# Minibinder mutations against a Pseudomonadota helix-turn-helix protein

Target, a helix-turn-helix protein from Pseudomonadota: MPLLDNLKTAEDLRQQIAAAARDRRLALNLTQKALSDRSGVSIATLRRFEGGGPASLETVLALAEALGALDGFGALFPLPEAQTLDDLDAPAPRRRASGRRAQ

Starting binder: PERIRRLLADADPDLARAFDYYMNDDDDDDDDAAAAADRIARGLRGNPDLIRRLAALAADDGDDDDNRMFIEFLLSRALGDEYYYYLRRRQ

Here is the predicted structure of the unmutated complex.
């Protein structure tokens, strides 16, 4: 089913993020209960997240904070430098209101 | 999570036990929790009516984000790629 392949890309990344979060927790020698207590995220929600399930942004940020791993979240939505016409003139930052959802 | 547990128990008490283990495993064993989720997913694959009832619960009680997300997790694990046909079309 070719339409499902596009959805698998986001699901694949969800699995990678879950595995990375679990690997970091273990590298810090934390049990799931310890991370649950430190982050305020319930153990069932943490297990769902580590298993690749859905989680709110607030949950993910709480876990990332408890794991000392907030650095990458500020860079999630970089400017599309290669696709902007600004590359034709100069690499200068710009502020412009634009559409919210692209399909 | 009480409504999810009740639906699982009505269909198969073994699924409710796996759910309880997943929600409250004090031993904190990563592998045992994953096995419990897989057991629920296998039970769901064999029970289309249970899948339908869980999906309806997620749609009707969607103000509870944790319950909806957990149902989506279980259904995604059970249905794989077909999960998006079932739940995302109802959003």
């Amino acid at each position: 089913m070719p339409l499902l392949d596009n959805l698998k890309t986001a699901e694949d990344l969800r699995q990678q993020i879950a595995a990375a979060a679990r690997d970091r927790r273990l590298a810090l020698n934390l049990t799931q209960k310890a991370l649950s207590d430190r982050s305020g995220v319930s153990i069932a929600t943490l297990r769902r997240f580590e298993g690749g399930g859905p989680a709110s942004l607030e949950t993910v940020l709480a876990l990332a904070e408890a794991l000392g791993a907030l650095d990458g979240f500020g860079a999630l939505f970089p400017l599309p430098e290669a696709q902007t016409l600004d590359d034709l003139d100069a690499p200068a930052p710009r502020r412009r209101a634009s559409g919210r959802r692209a399909q | 999570p009480e409504r999810i547990r009740r639906l699982l128990a009505d269909a198969d008490p073994d699924l409710a036990r796996a759910f309880d283990y997943y929600m409250n495993d004090d031993d904190d064993d990563d592998d045992d929790a994953a096995a419990a989720a897989d057991r629920i997913a296998r039970g769901l694959r064999g029970n289309p009516d249970l899948i339908r009832r869980l999906a309806a619960l997620a749609a009707d009680d969607g103000d509870d984000d944790d319950n909806r997300m957990f149902i989506e997790f279980l259904l995604s694990r059970a249905l794989g790629d077909e999960y998006y046909y079932y739940l995302r079309r109802r959003q």

Nothing was tested in the lab, so all structures and effects on binding are model predictions.

## The helix 2 contact and its neighbours

The first variant carried the binder mutations Tyr22Pro, Met23Leu and Tyr85Asp. Tyr22 had rested against target Arg47 and hydrogen-bonded to the backbone of Arg47 and Arg48, Met23 had touched target Ala44, and Tyr85 had no regular partner. The combination was predicted to be damaging, and it could not be placed reliably on the target. Proline may have distorted helix 2, although the mutations were not separated.

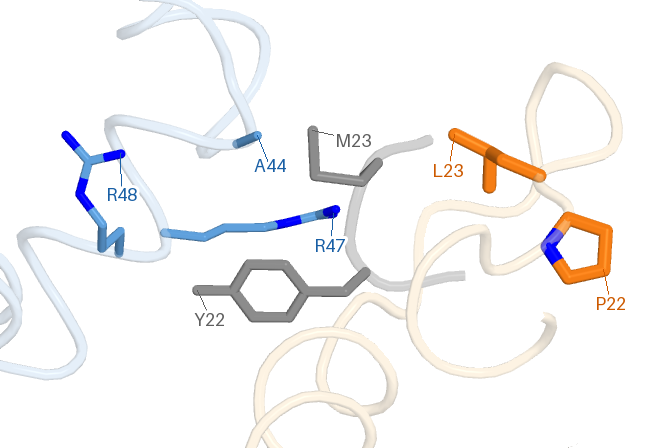
Tyr22Pro and Met23Leu, overlaid on the earlier pose near target Ala44, Arg47 and Arg48, with old side chains gray, new ones orange and target residues blue. These views use one predicted model apiece and draw its polar contacts as dashes; the text goes by what most predictions agree on, which may be fewer bonds.

Tyr22Asp, Met69Gln and Asp81Met were next applied to the starting binder. They replaced the ring beside target Arg47, a methionine lying across target Arg48 and Pro54 to Ser56, and an aspartate with no steady contact. This variant was predicted to bind more weakly, again without a trustworthy pose. Making two packing side chains more polar probably cost nonpolar contact.

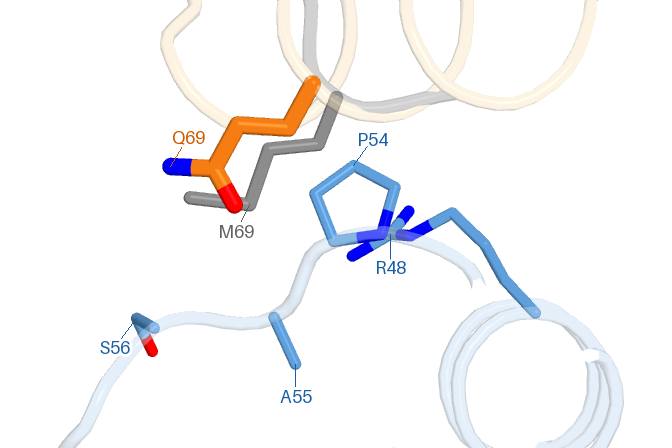
Met69Gln, overlaid on the earlier pose, with target Arg48, Pro54, Ala55 and Ser56.

Tyr22Phe alone removed the hydroxyl that had bonded to the target backbone at Arg47 and Arg48. It was predicted to be strongly advantageous and became the working design. Phe22 still lay against Arg47 and kept its own backbone hydrogen bond to that residue, while binder Phe70 gained contact with target Ala44. The ring seems to have been the useful part, and the hydroxyl may have held the surfaces in a less favorable fit.

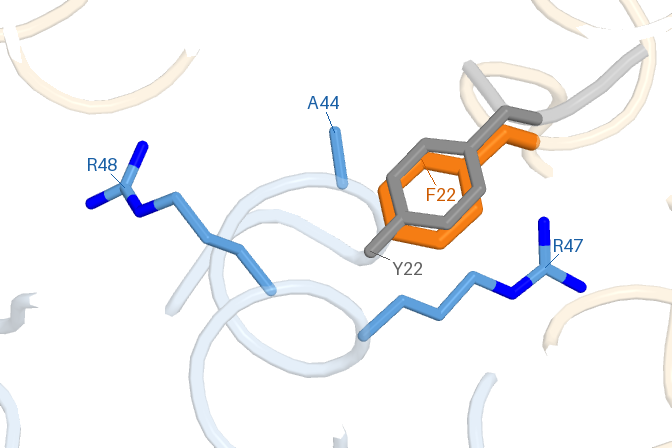
Tyr22Phe beside target Ala44, Arg47 and Arg48.

## Helix 5 and the acidic loop

Asp27Gly and Asp66Glu changed a binder loop residue whose backbone bonded to target Arg47 and a helix 5 residue that formed a salt bridge with target Arg48. The pair was predicted to bind more tightly and was carried forward. Gly27 only grazed Arg47, whereas Glu66 kept the salt bridge and added a hydrogen bond to target Thr45. Glutamate's longer reach is a plausible reason, though the glycine may also have contributed.

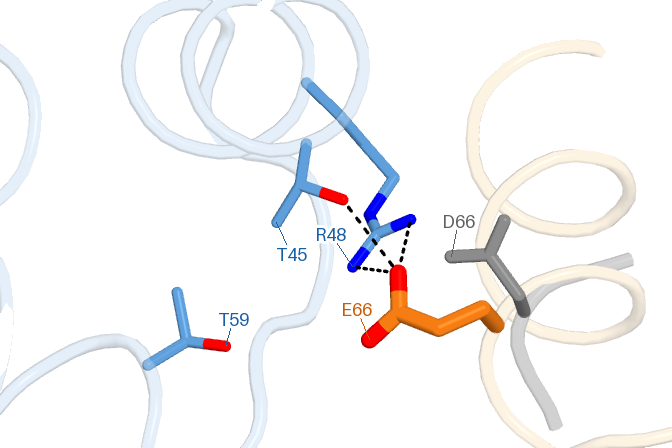
Asp66Glu with target Thr45, Arg48 and Thr59.

Phe70Met and Phe73Leu replaced two binder rings that leaned on target Arg48, with Phe73 also covering target Gly51 and Gly53. The predicted effect was severely deleterious. Both new side chains still reached Arg48, but Leu73 no longer touched Gly51. Flat rings probably cover an arginine side chain and exposed glycine backbone better than aliphatic groups do.

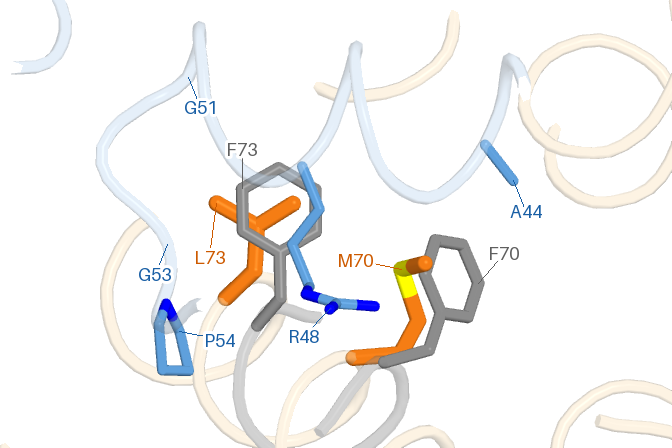
Phe73Leu and Phe70Met among target Ala44, Arg48, Gly51, Gly53 and Pro54.

Asp28Asn and Ala33Arg altered a binder loop residue resting on target Thr31 and a small helix 3 residue next to target Arg47. Together they were predicted to be highly damaging, and the complex had no dependable pose. A bulky cation at position 33 could both crowd and repel Arg47, and removing an acid may have further reduced attraction to this basic surface.

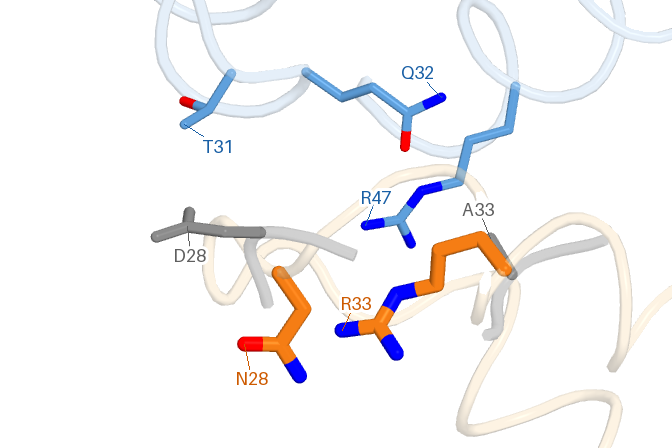
Ala33Arg and Asp28Asn near target Thr31, Gln32 and Arg47.

## The Ala44 patch

In Tyr21Met with Met23Leu, the original binder residues had made a backbone hydrogen bond to target Arg47 and a side-chain contact with target Ala44, respectively. Binding was predicted to be weaker. Met21 preserved the backbone bond, but Leu23 only brushed target Ile43 and Ala44, and binder Asp30 stopped packing against target Arg22. Leucine may fit this patch poorly, although it was never tried alone.

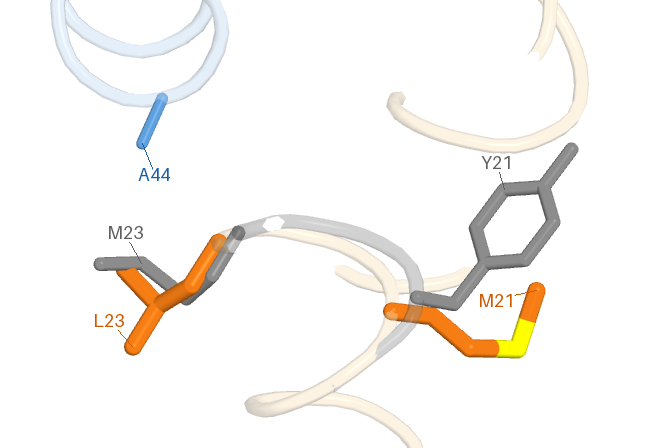
Met23Leu and Tyr21Met with target Ala44.

Another variant combined Met23Phe, at the same Ala44 contact, with Asp65Glu and Leu74Phe, two helix 5 positions without a steady target partner. It was predicted to be beneficial and became the working design. Phe23 stayed against Ala44, which binder Phe22 now also reached, and binder Glu72 met target Pro54. Glu65 and Phe74 remained out of contact. Better aromatic coverage of Ala44 could explain the gain, but so could a change in the binder's internal packing.

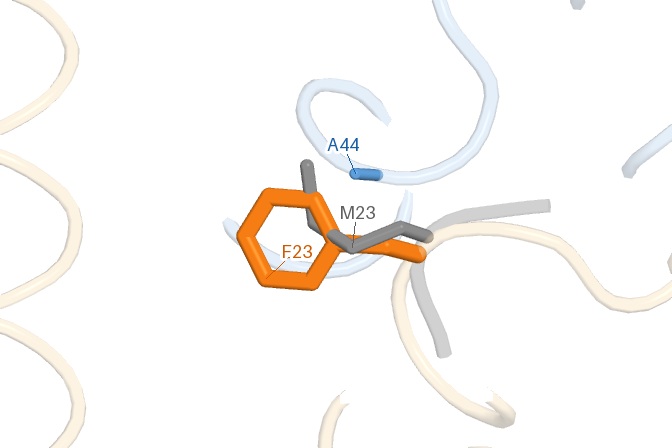
Met23Phe against target Ala44.

## The rim and the helix 5 face

Asp30Asn, Phe70His and Tyr84Lys were introduced together. Binder Asp30 had formed salt bridges with target Arg22 and Arg25 while sitting near the like-charged Glu50, Phe70 had contacted target Ala44 and Arg48, and Tyr84 had lain against target Glu11. The set was predicted to be neutral and was not kept. Asn30 traded the salt bridges for a hydrogen bond to target Gln32, and Lys84 made no lasting contact. His70 retained both partners and added a hydrogen bond to Arg48, suggesting that another compact ring could serve there. Gains and losses may have cancelled.

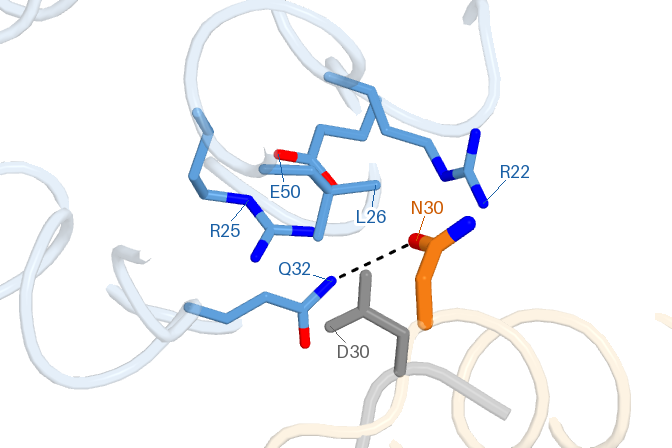
Asp30Asn among target Arg22, Arg25, Leu26, Gln32 and Glu50.

Arg89Leu changed a residue near the binder's C-terminus that had no consistent target contact. It was predicted to be tolerated, with no clear gain, so the working design kept arginine. Leu89 also stayed away from the target, which probably explains the indifference.

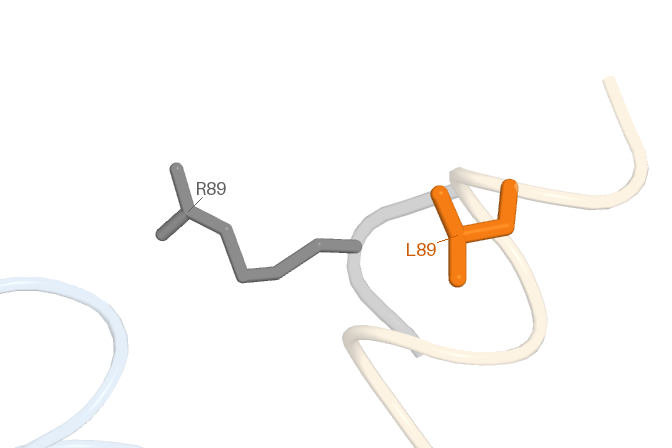
Arg89Leu, with the old binder overlaid on the new pose and no target residue near enough to draw.

Asp26Glu, Glu66Met and Phe73Met replaced a binder loop residue grazing target Lys33 and Ile43, the salt bridge partner of target Arg48, and the ring over target Arg48, Gly51 and Gly53. The variant was predicted to bind more weakly. Its pose shifted, with Glu26 just reaching target Arg47 and Met66 only skimming target Thr45 and Arg48. Met73 still covered the glycines, but binder Phe22 lost its Ala44 contact and its backbone bond to Arg47. Removing both a charge and a ring beside Arg48 may have loosened the arrangement.

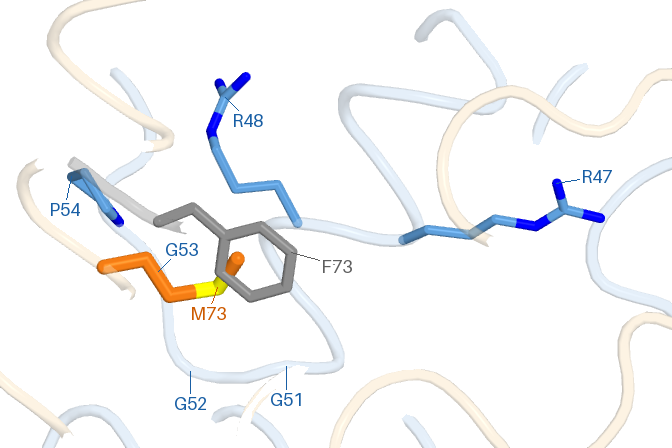
Phe73Met with target Arg47, Arg48, Gly51, Gly52, Gly53 and Pro54.

Tyr84Glu put an acid in place of the helix 6 ring that touched target Glu11. The prediction was neutral, and the mutation was not adopted. Glu84 found no stable partner, and binder Phe22 lost contact with target Ala44. Since variants with either charge at position 84 fared about the same, its contact with Glu11 appeared dispensable.

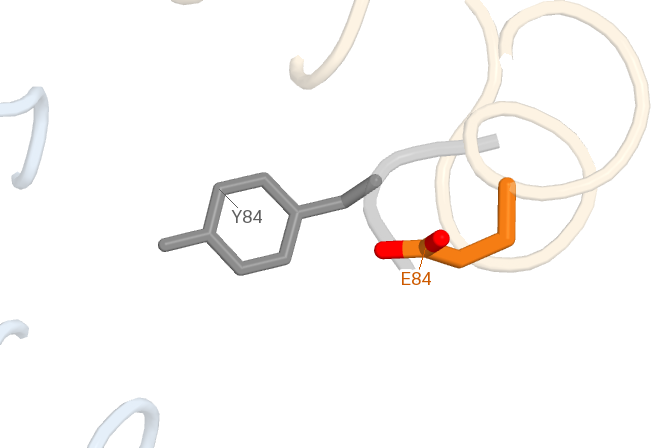
Tyr84Glu, with the old binder overlaid on the new pose and no target residue within drawing range.

Phe70Tyr added a hydroxyl to the binder ring lying against target Ala44 and Arg48. This single mutation was predicted to be very damaging. Tyr70 hydrogen-bonded to the backbone of Ala44, but the pose moved. Binder Phe22 lost its Ala44 contact and its backbone bond to target Arg47, and binder Met69 left target Ala55. Because histidine had been accommodated in an earlier combination, the likely problem was the added length rather than polarity alone.

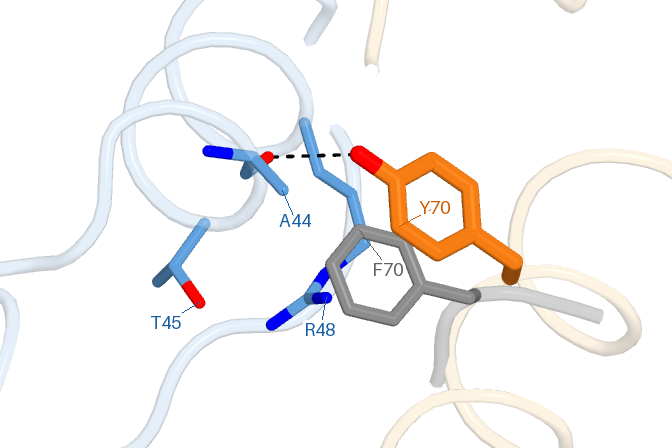
Phe70Tyr near target Ala44, Thr45 and Arg48.

Asp28Asn, Met69Gln and Tyr85Lys changed binder residues that had lightly touched target Thr31, spanned target Arg48, Pro54 and Ala55, and rested on target Leu7, respectively. Weaker binding was predicted. Asn28 settled against Thr31, Gln69 hydrogen-bonded to Arg48 but lost Ala55, and Lys85 had no steady partner. The new polar contact apparently did not make up for the lost nonpolar ones, although no mutation could be singled out.

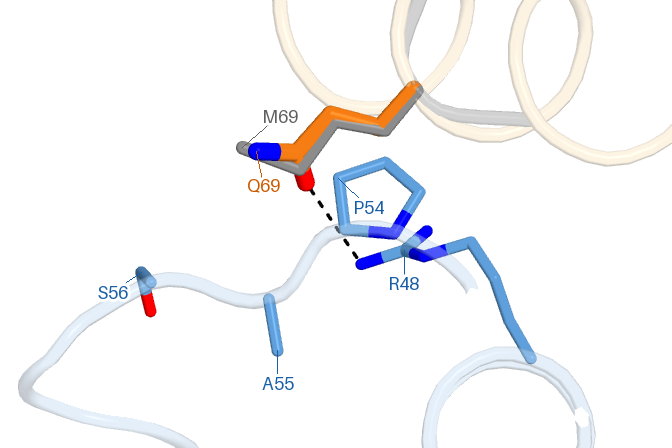
Met69Gln with target Arg48, Pro54, Ala55 and Ser56.

## Helix 3 and helix 5

Asp32Ala, Ala34Val and Asn67Asp altered binder positions that had no persistent contact with the target. The variant was predicted to be advantageous and became the working design. None of the new residues engaged the target either, so the contacts did not explain the result. An effect on the binder's own fold is possible, since alanine favors a helix more than aspartate does.

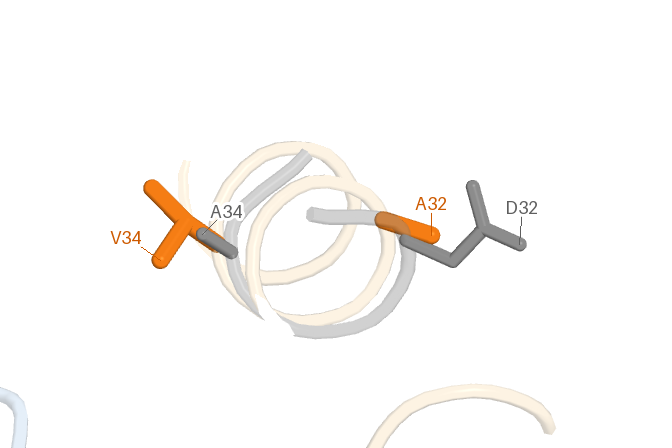
Asp32Ala and Ala34Val, with no target residue close enough to show.

Asp30Asn was then combined with Ala33Asp and Phe70Ser. The original binder residues had supplied the salt bridges to target Arg22 and Arg25, a close contact with target Arg47, and the ring against target Ala44 and Arg48. This combination was predicted to be deleterious. Asn30 scarcely reached Arg22, and Asp33 bonded to target Gln32 but sat near the negative Glu50. Ser70 hydrogen-bonded to Arg48 without packing against it, and binder Phe22 left Ala44. As Asn30 had also appeared in a neutral variant, the lost ring or the new acid seemed the likelier cause.

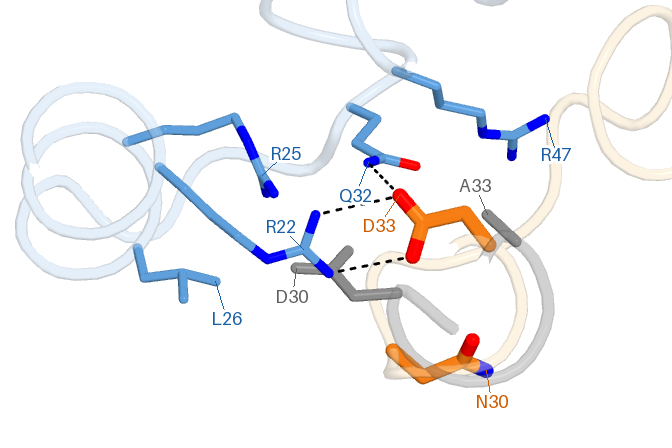
Asp30Asn and Ala33Asp near target Arg22, Arg25, Leu26, Gln32 and Arg47.

Glu66Arg, Glu72Arg and Arg88Tyr replaced the binder acid bonded to target Thr45 and Arg48, another acid resting on target Pro54, and an arginine with no regular contact. The variant was predicted to bind more weakly and was dropped. Arg66 made only glancing contact with Arg48, while Arg72 and Tyr88 had no stable partners. Reversing the charge beside Arg48 probably turned attraction into repulsion.

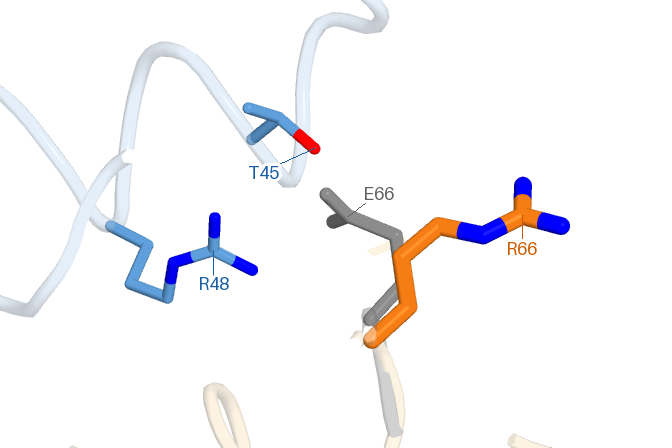
Glu66Arg with target Thr45 and Arg48.

## What the target wants from a binder

The best design overall carried Tyr22Phe, Met23Phe, Asp27Gly, Asp32Ala, Ala34Val, Asp65Glu, Asp66Glu, Asn67Asp and Leu74Phe. It had a confidently modelled interface and was predicted to bind much more tightly than the starting binder.

Final binder: PERIRRLLADADPDLARAFDYFFNDDGDDDDAAVAAADRIARGLRGNPDLIRRLAALAADDGDDEEDRMFIEFFLSRALGDEYYYYLRRRQ

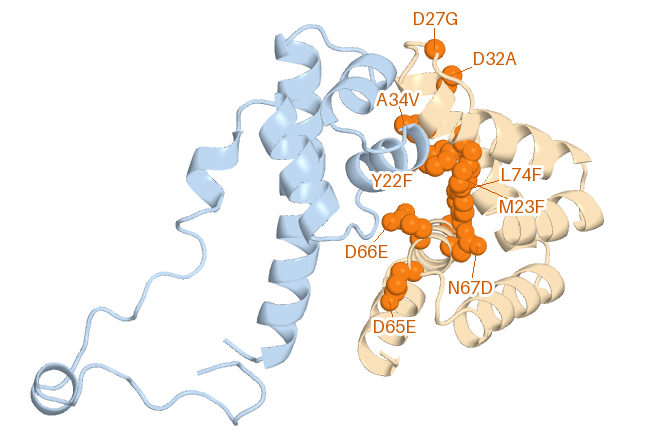
The whole final complex, with the target pale blue, the binder pale orange and the side chains that differ from the start as orange spheres.

The predictions favored aromatic rings around target Ala44, Arg47 and Arg48. Binder Phe22 and Phe23 covered the Ala44 and Arg47 side, Phe70 lay against Ala44 and Arg48, and Phe73 extended over Gly51 and Gly53. The clearest evidence came from single mutations at positions 22 and 70, where phenylalanine was strongly preferred to tyrosine despite the hydrogen bonds a hydroxyl could make.

Around the rings, the predictions favored glutamate at binder position 66 for target Thr45 and Arg48, methionine at 69 for the Pro54 loop, and a small, uncharged residue at 33 beside Arg47. These preferences came from combined mutations and are less certain. Binder Asp30 paired with target Arg22 and Arg25 but may not be essential, and positions 84 and 89 were permissive.

The changes to avoid, on these predictions, were positive charge facing target Arg47 or Arg48, replacement of the central rings with non-aromatic side chains, and extra hydrogen bonds gained at the expense of close packing.